Student: Which surface of the target does this minibinder cover? The target is a LUD domain-containing protein from unclassified Flavobacteriales, or possibly one domain of it.

Target sequence: MSFIDRLKIVAGITKNDSTNAYEANNLEVSKDDPVDVIFAKKLIQNNGIFFYCDKKENLIKTMQALNKKLKINTIYCTEQRLQNLLEKSDIEYNSENYTSCDAIISSCEYLIAHHGKIMLSSKQLGSNAIKNLPKEHIVVAYTSQIVKNLNDAMSGINTRYIDNLPSTITTIASSREHNNNNILEGNIKNISVLLIEDFQDQKLI

Starting binder: MSEEEELKLEQKKFERFMLLGLHSHDKFVEVLGDEEAKKVDPAKLAKMADKAAKAKSLKEFRREAKKLYKKFGKGFSFVKEDI

Folding the sequences together gives this model.
């Protein structure tokens, strides 16, 4: 299938897709799909929400629109960089008490493309058990954090944190459907991913 | 790396960027009801992207990609910017 044909399918230009199920749903993973596209398709298949945010203005705008759509009053947020984003977005946050919050916002360790999962560690969660945190979970991540599978993610953890491994490592997903049949109920979340492009020099090639 | 090899590499990165951006664009329209996203004409976007993907020189590719980014940058959130 040519690039233009794939682009038309994703864009919804095909006239007969509503009347014939044989039209490809472009959520099916292709052999040649890059890892970023695989993650996006798998997250969406799992009923997660995906936004690609390549501009600072778009990130703030997206946060504001998402916060309004989800009707969030207060977000649990312990990471300074994300607190700065929320302040610029005029969104209230609590850094100490998650029990009064409608959602949590965090970074992640890795985005796992094969299963549309997100790896978190104690670096994001502190001493909190994931099952006790809000079900609405907004993840801010970079394209460089996308890896193919769990083995690659664990290798990245071991390399990055030599002699200082996080005390806990876990994964979250938006549903058990498709590839996540053994995930614990407390690890099933309503996930929105704000994906930031971080290939500044490579973008200019 | 030869100029031909560099062109094919940049065209592959462009194709990835367009596919990823369109999955996101669909959510900007469907979930957020974004007014700028709704203004994007998918047929025109696809035609301009095809021109860039079929460019035969780096100069031509960069010119065509820049036209696309300039025309759709407000309504198609995949347009590159620092954070």
């Amino acid at each position: 299938m040519s690039f233009i044909d794939r682009l038309k399918i994703v864009a919804g230009i095909t006239k007969n897709d509503s009347t014939n199920a044989y039209e490809a749903n472009n959520l099916e993973v292709s052999k040649d799909d890059p890892v970023d596209v695989i993650f996006a398709k798998k997250l969406i298949q799992n009923n997660g929400i995906f936004f690609y945010c390549d501009k600072k203005e778009n990130l703030i705008k997206t946060m504001q629109a998402l916060n309004k759509k989800l009707k969030i009053n207060t977000i649990y947020c312990t990471e300074q960089r994300l607190q700065n984003l929320l302040e610029k977005s005029d969104i209230e946050y609590n850094s100490e008490n998650y029990t009064s919050c409608d959602a949590i916002i965090s970074s992640c360790e890795y985005l796992i493309a094969h299963h549309g999962k997100i790896m978190l560690s104690s670096k994001q969660l502190g001493s909190n058990a994931i099952k006790n945190l809000p079900k609405e979970h907004i993840v801010v991540a970079y394209t460089s954090q996308i890896v193919k599978n769990l083995n690659d993610a664990m290798s990245g953890i071991n390399t990055r944190y030599i002699d200082n491994l996080p005390s806990t490592i876990t994964t979250i997903a938006s549903s058990r459907e498709h590839n996540n049949n053994n995930i614990l109920e407390g690890n099933i979340k309503n996930i929105s991913v704000l994906l930031i492009e971080d290939f500044q020099d490579q973008k200019l090639i | 790396m030869s100029e031909e090899e560099e062109l094919k590499l940049e065209q592959k990165k462009f194709e990835r960027f367009m596919l990823l951006g369109l999955h996101s664009h669909d959510k900007f329209v469907e979930v957020l009801g974004d007014e700028e996203a709704k203004k994007v004409d998918p047929a025109k976007l696809a035609k301009m992207a095809d021109k860039a993907a079929k460019a035969k020189s780096l100069k031509e590719f960069r010119r065509e990609a820049k036209k696309l980014y300039k025309k759709f940058g407000k309504g198609f959130s995949f347009v590159k910017e620092d954070i």

Tutor: It covers a largely hydrophobic surface formed by the target's N-terminal helix, the strand bearing Phe50, Phe51 and Tyr52, and neighboring helices. All structures and outcomes here come from computation, with no measured affinities behind them.

Student: With the start as our working design, what does Ser24→Gln + Phe28→Ile do?

Tutor: It is predicted to be very harmful and is dropped. In binder helix 1, Ser24 nestles against the target strand and hydrogen-bonds to its Tyr52 backbone, while Phe28 meets target Phe51 and Thr62. Glutamine may be too large, but this candidate cannot be placed reliably, so neither substitution can be singled out.

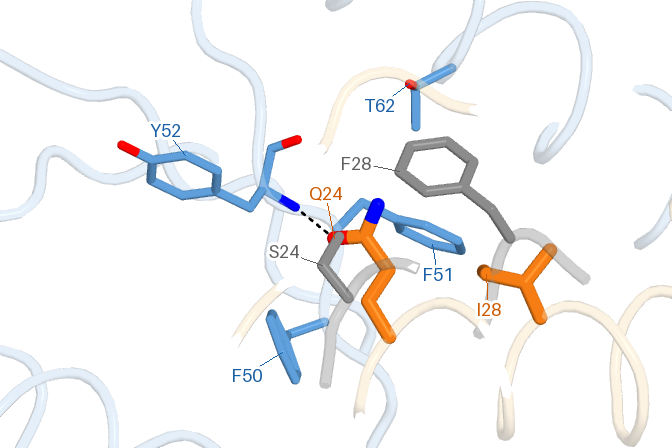
Ser24→Gln + Phe28→Ile, with old side chains gray, new ones orange, and target Phe50, Phe51, Tyr52 and Thr62 blue. Here and below, any dashes link polar atoms that lie close in one sampled model; the text follows the consensus of the predictions, so the two can differ.

Student: What about Lys27→Gln?

Tutor: This is predicted to be very helpful, and it enters the working design. The lysine, in helix 1, rests against target Phe51. Glutamine also reaches target Ile44 and Phe50 and hydrogen-bonds to the Phe50 backbone, suggesting that a neutral amide suits the strand's exposed edge. Binder Val31 and Leu32 gain contact with target Lys69, and binder Lys13 forms a salt bridge with target Asp201.

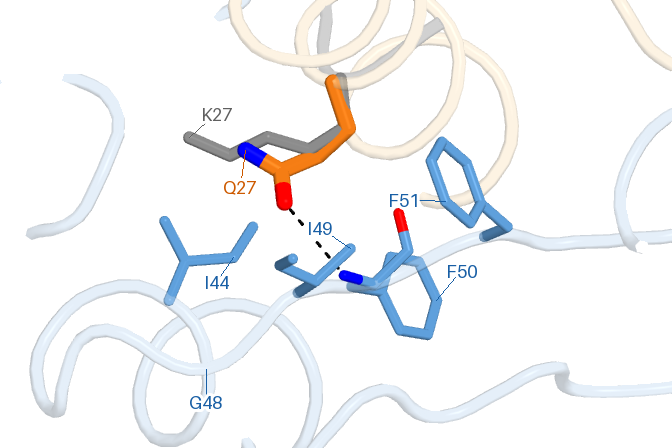
Lys27→Gln beside target Ile44, Phe50 and Phe51.

Student: And Leu9→Asn + Leu20→Phe?

Tutor: The pair is predicted to be harmful and is set aside. In helix 1, position 9 makes no lasting contact either way. Leu20 sits among target Asp36, Val37, Phe50 and Tyr52, and phenylalanine extends to target Ala40 and Leu195 too. The ring may crowd a site that leucine already fills.

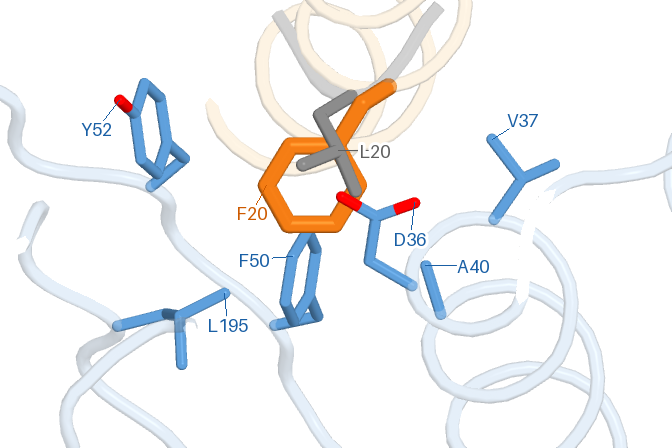
Leu20→Phe among target Asp36, Val37, Ala40, Phe50, Tyr52 and Leu195.

Student: How does Val79→Glu fare?

Tutor: It is predicted to be harmless, but without a gain it is not kept. Val79, in helix 5, only grazes target Asp54 and Asn58, and glutamate finds no stable partner. The binder shifts, though apparently little is lost.

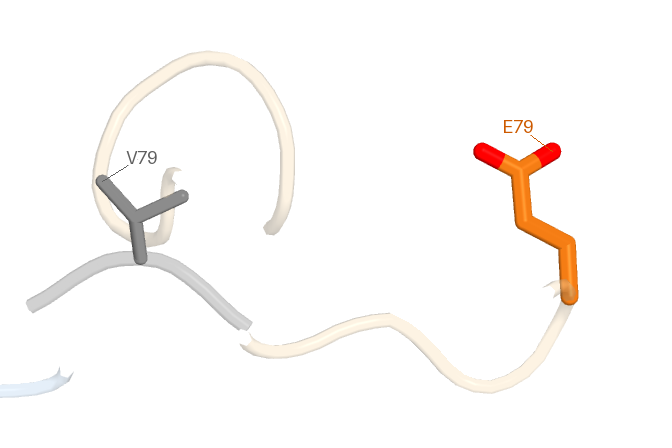
Val79→Glu, with the old binder overlaid on the new pose.

Student: What happens with Phe78→Lys + Glu81→Asp?

Tutor: This candidate is predicted to be harmless, leaving the working design unchanged. Helix 5 gives up Phe78's faint contact with target Asp54 and Asn58, and Glu81's packing against target Lys55. The pose moves, but those contacts seem dispensable.

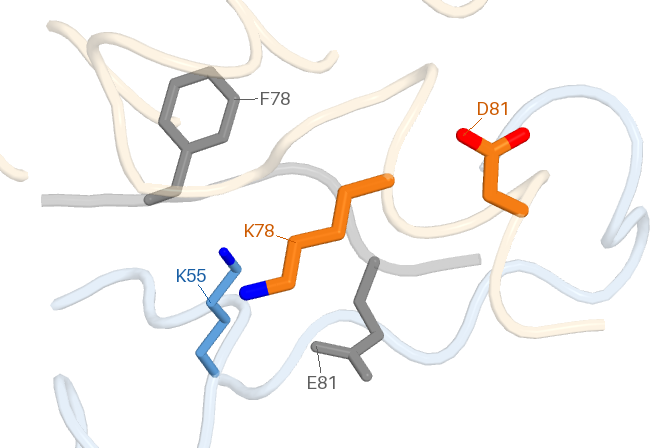
Phe78→Lys + Glu81→Asp near target Lys55, with the old binder overlaid on the new pose.

Student: And Leu9→Phe + Arg16→Gly?

Tutor: Predicted to be very harmful, it is discarded. Binder position 9 still has no steady partner. Arg16, in helix 1, lies against target Pro34 and forms salt bridges with Asp36 and Glu197, all lost with glycine. The binder shifts, and its Phe17 leaves target Tyr52. Lost charge pairing is a likely cause, and glycine may also loosen the helix.

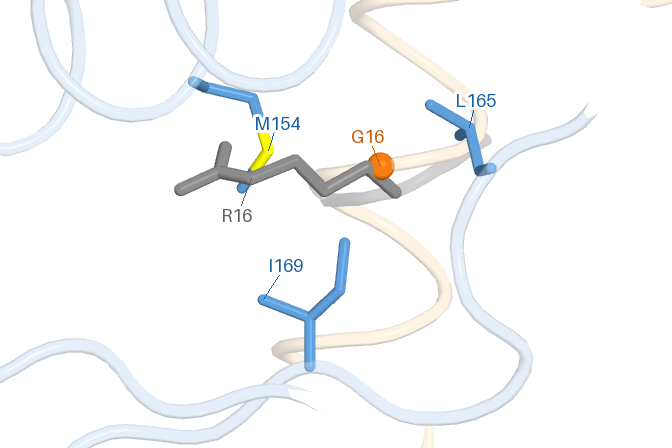
Arg16→Gly with target Met154, Leu165 and Ile169, the old binder overlaid on the new pose.

Student: What of Ser24→Met + Glu81→Tyr?

Tutor: That is predicted to be very harmful and is not adopted. It replaces the binder's serine against the strand and its glutamate against target Lys55, and no trustworthy arrangement emerges. Both candidates that enlarge Ser24 fare badly, hinting at limited room, although neither changes it alone.

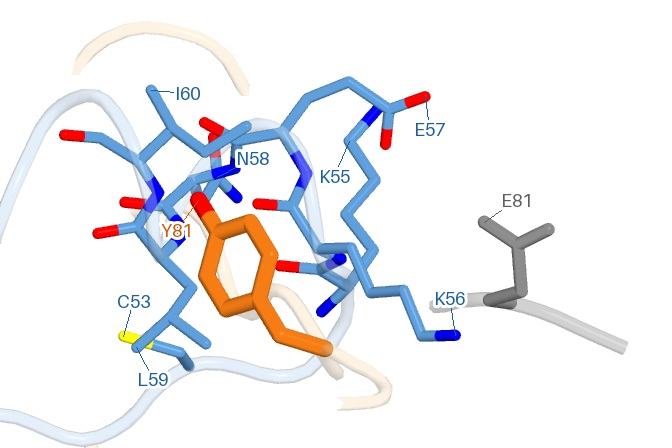
Glu81→Tyr near target Lys55, Glu57 and Asn58, with the candidate overlaid on the earlier pose.

Student: How about Met18→Ser + Leu32→Met?

Tutor: These helix 1 substitutions are predicted to be harmful together, so the working design stands. Serine still touches target Phe3, but offers less nonpolar surface than methionine. Met32 retains target Phe51, Ala65 and Lys69 and adds Leu66, though its flexibility may carry a cost. The contacts do not settle which matters.

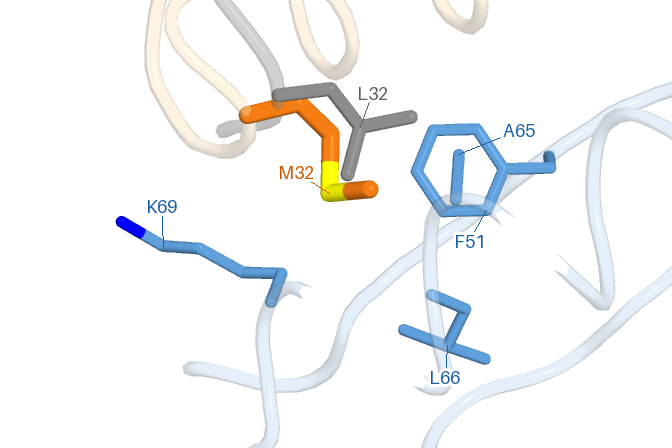
Leu32→Met against target Phe51, Ala65, Leu66 and Lys69.

Student: And Arg16→Asn + Leu19→Ala?

Tutor: The combination is predicted to be very harmful and is dropped. Asparagine lacks the charge and reach that pair Arg16 with target Asp36 and Glu197. Alanine lacks the bulk that Leu19 lays against target Phe3, Arg6 and Leu7. Either loss could matter, but the candidate's placement is too uncertain to show new contacts.

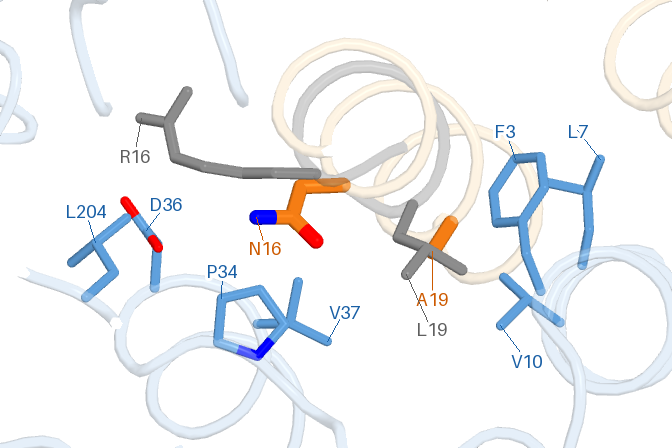
Arg16→Asn + Leu19→Ala overlaid on the earlier pose, near target Phe3, Leu7, Pro34 and Asp36.

Student: What does Ser77→Tyr + Val79→Tyr do?

Tutor: It is predicted to be harmless and is not carried forward. In helix 5, position 77 keeps its backbone hydrogen bond to target Asn58, which needs no particular side chain, and adds contact with target Lys61. Binder Tyr79, like valine, only brushes the surface.

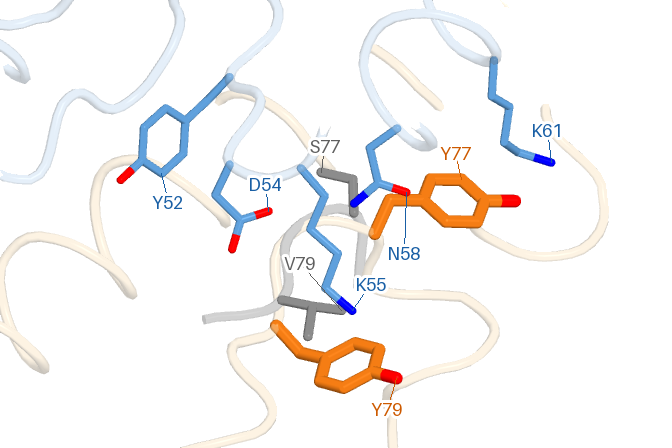
Ser77→Tyr + Val79→Tyr near target Asp54, Lys55, Asn58 and Lys61.

Student: And Asp26→Asn + Pro42→Leu?

Tutor: Together they are predicted to be helpful, and both join the working design. In helix 1, Asp26 scarcely reaches target Asn26, whereas its replacement hydrogen-bonds to the backbone of target Val10. An amide can donate such a bond, unlike a carboxylate. In helix 3, Leu42 meets target Ala11 where proline meets Ile13. Binder Phe14 also gains target Phe3. Either substitution could be responsible.

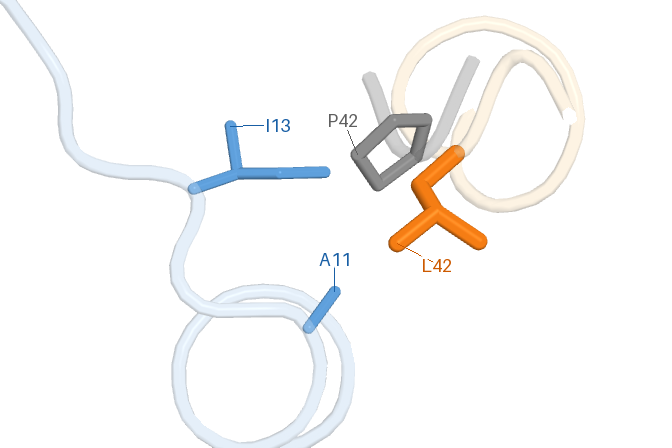
Pro42→Leu beside target Ala11 and Ile13.

Student: What about Ala43→Leu + Leu45→Val?

Tutor: This helix 3 pair is predicted to be harmless and is left behind. Leu43 makes fuller contact with target Ile13 than alanine does, while position 45 stays unengaged. Binder Phe14 loses target Phe3, perhaps offsetting any benefit.

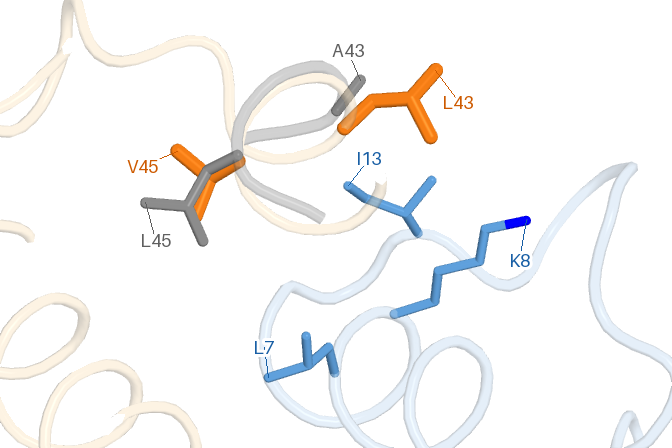
Ala43→Leu + Leu45→Val with target Leu7, Lys8 and Ile13.

Student: How does Ser77→Val + Val79→Met compare?

Tutor: It is predicted to be harmless, and the working design stays. Binder Ser77 now only skims target Tyr52 and Asn58, and valine loses that touch. Binder Met79 grazes target Asp54 much as Val79 does, so extra hydrophobic surface seems to find little use.

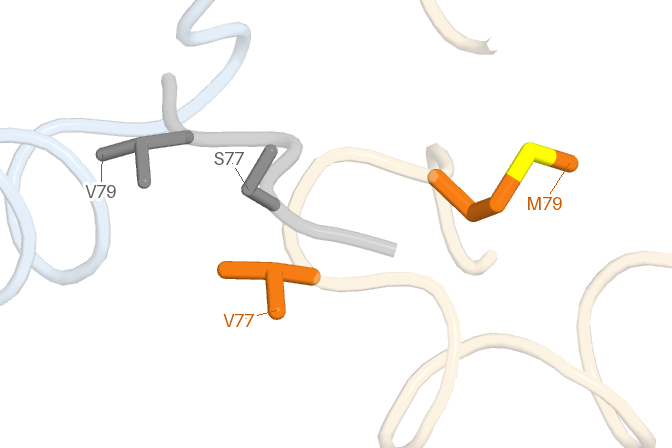
Ser77→Val + Val79→Met, with the old binder overlaid on the new pose.

Student: And Phe17→Asn + Val79→Ile?

Tutor: The candidate is predicted to be harmless and is not retained. Phe17, in helix 1, presses against target Tyr52 and Asp54, whereas asparagine hardly touches Tyr52 and Glu197. Binder position 79 remains peripheral. New hydrogen bonds from binder Arg16 and Ser77 to target Tyr52 may compensate for the missing ring.

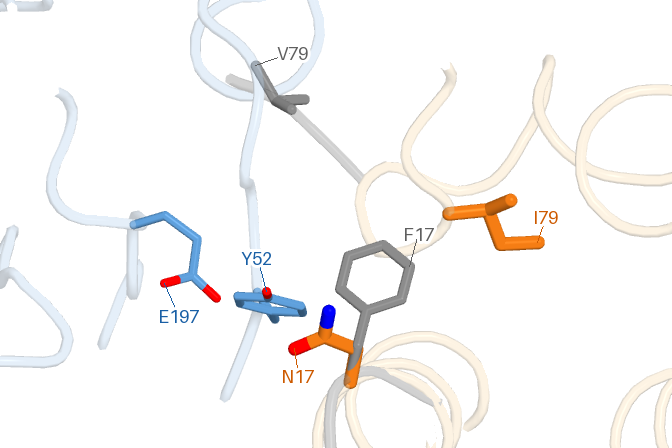
Phe17→Asn + Val79→Ile near target Tyr52 and Glu197, with the old binder overlaid on the new pose.

Student: What happens with Phe17→Ala + Asp82→Phe?

Tutor: This pair is predicted to be helpful and is kept. Ala17 loses target Asp54 but still meets Tyr52. In helix 5, Phe82 reaches target Phe199, where aspartate has no stable contact. Binder Ser77 gains hydrogen bonds to target Asp54 and Asn58, and binder Leu19 trades target Leu7 for Val37. Aromatic packing could explain the gain, but neither substitution appears alone.

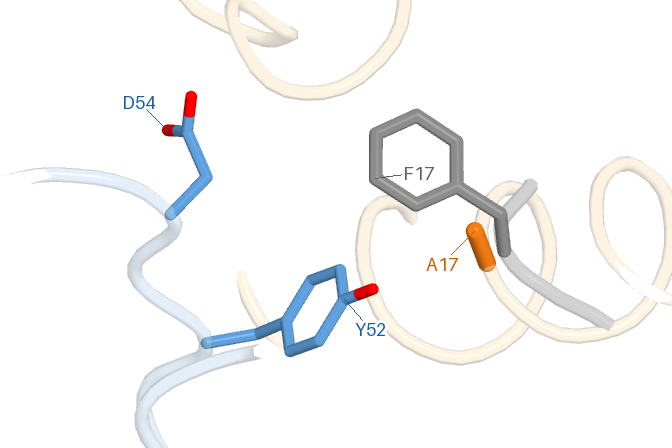
Phe17→Ala beside target Tyr52 and Asp54.

Student: Which design ranks best overall?

Tutor: The one carrying Phe17→Ala + Asp26→Asn + Lys27→Gln + Pro42→Leu + Asp82→Phe. It ranks far above the start, with a confidently predicted interface.

Final binder: MSEEEELKLEQKKFERAMLLGLHSHNQFVEVLGDEEAKKVDLAKLAKMADKAAKAKSLKEFRREAKKLYKKFGKGFSFVKEFI

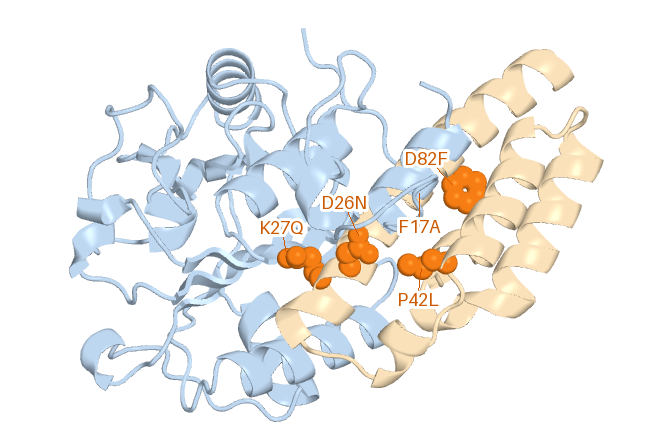
The final complex, with the target pale blue, the binder pale orange and side chains that differ from the start as orange spheres.

Student: So what does this target want from a binder?

Tutor: The predictions favor a helix that combines hydrophobic packing with hydrogen bonds to the target's backbone. Binder Gln27 at the strand has the clearest support, alongside a small Ser24 and a positive Arg16 facing target Asp36 and Glu197. Binder Met18, Leu19, Leu20, Phe28 and Leu32 supply nonpolar packing. Asn26 with Leu42, and Ala17 with Phe82, are favored as pairs on the binder.

The predictions argue against enlarging binder positions 20 or 24, removing Arg16's charge, or trimming Met18 or Leu19, though each warning rests on paired substitutions. Binder positions 77 to 79 tolerate varied side chains, and extra contact alone does not ensure better predicted binding.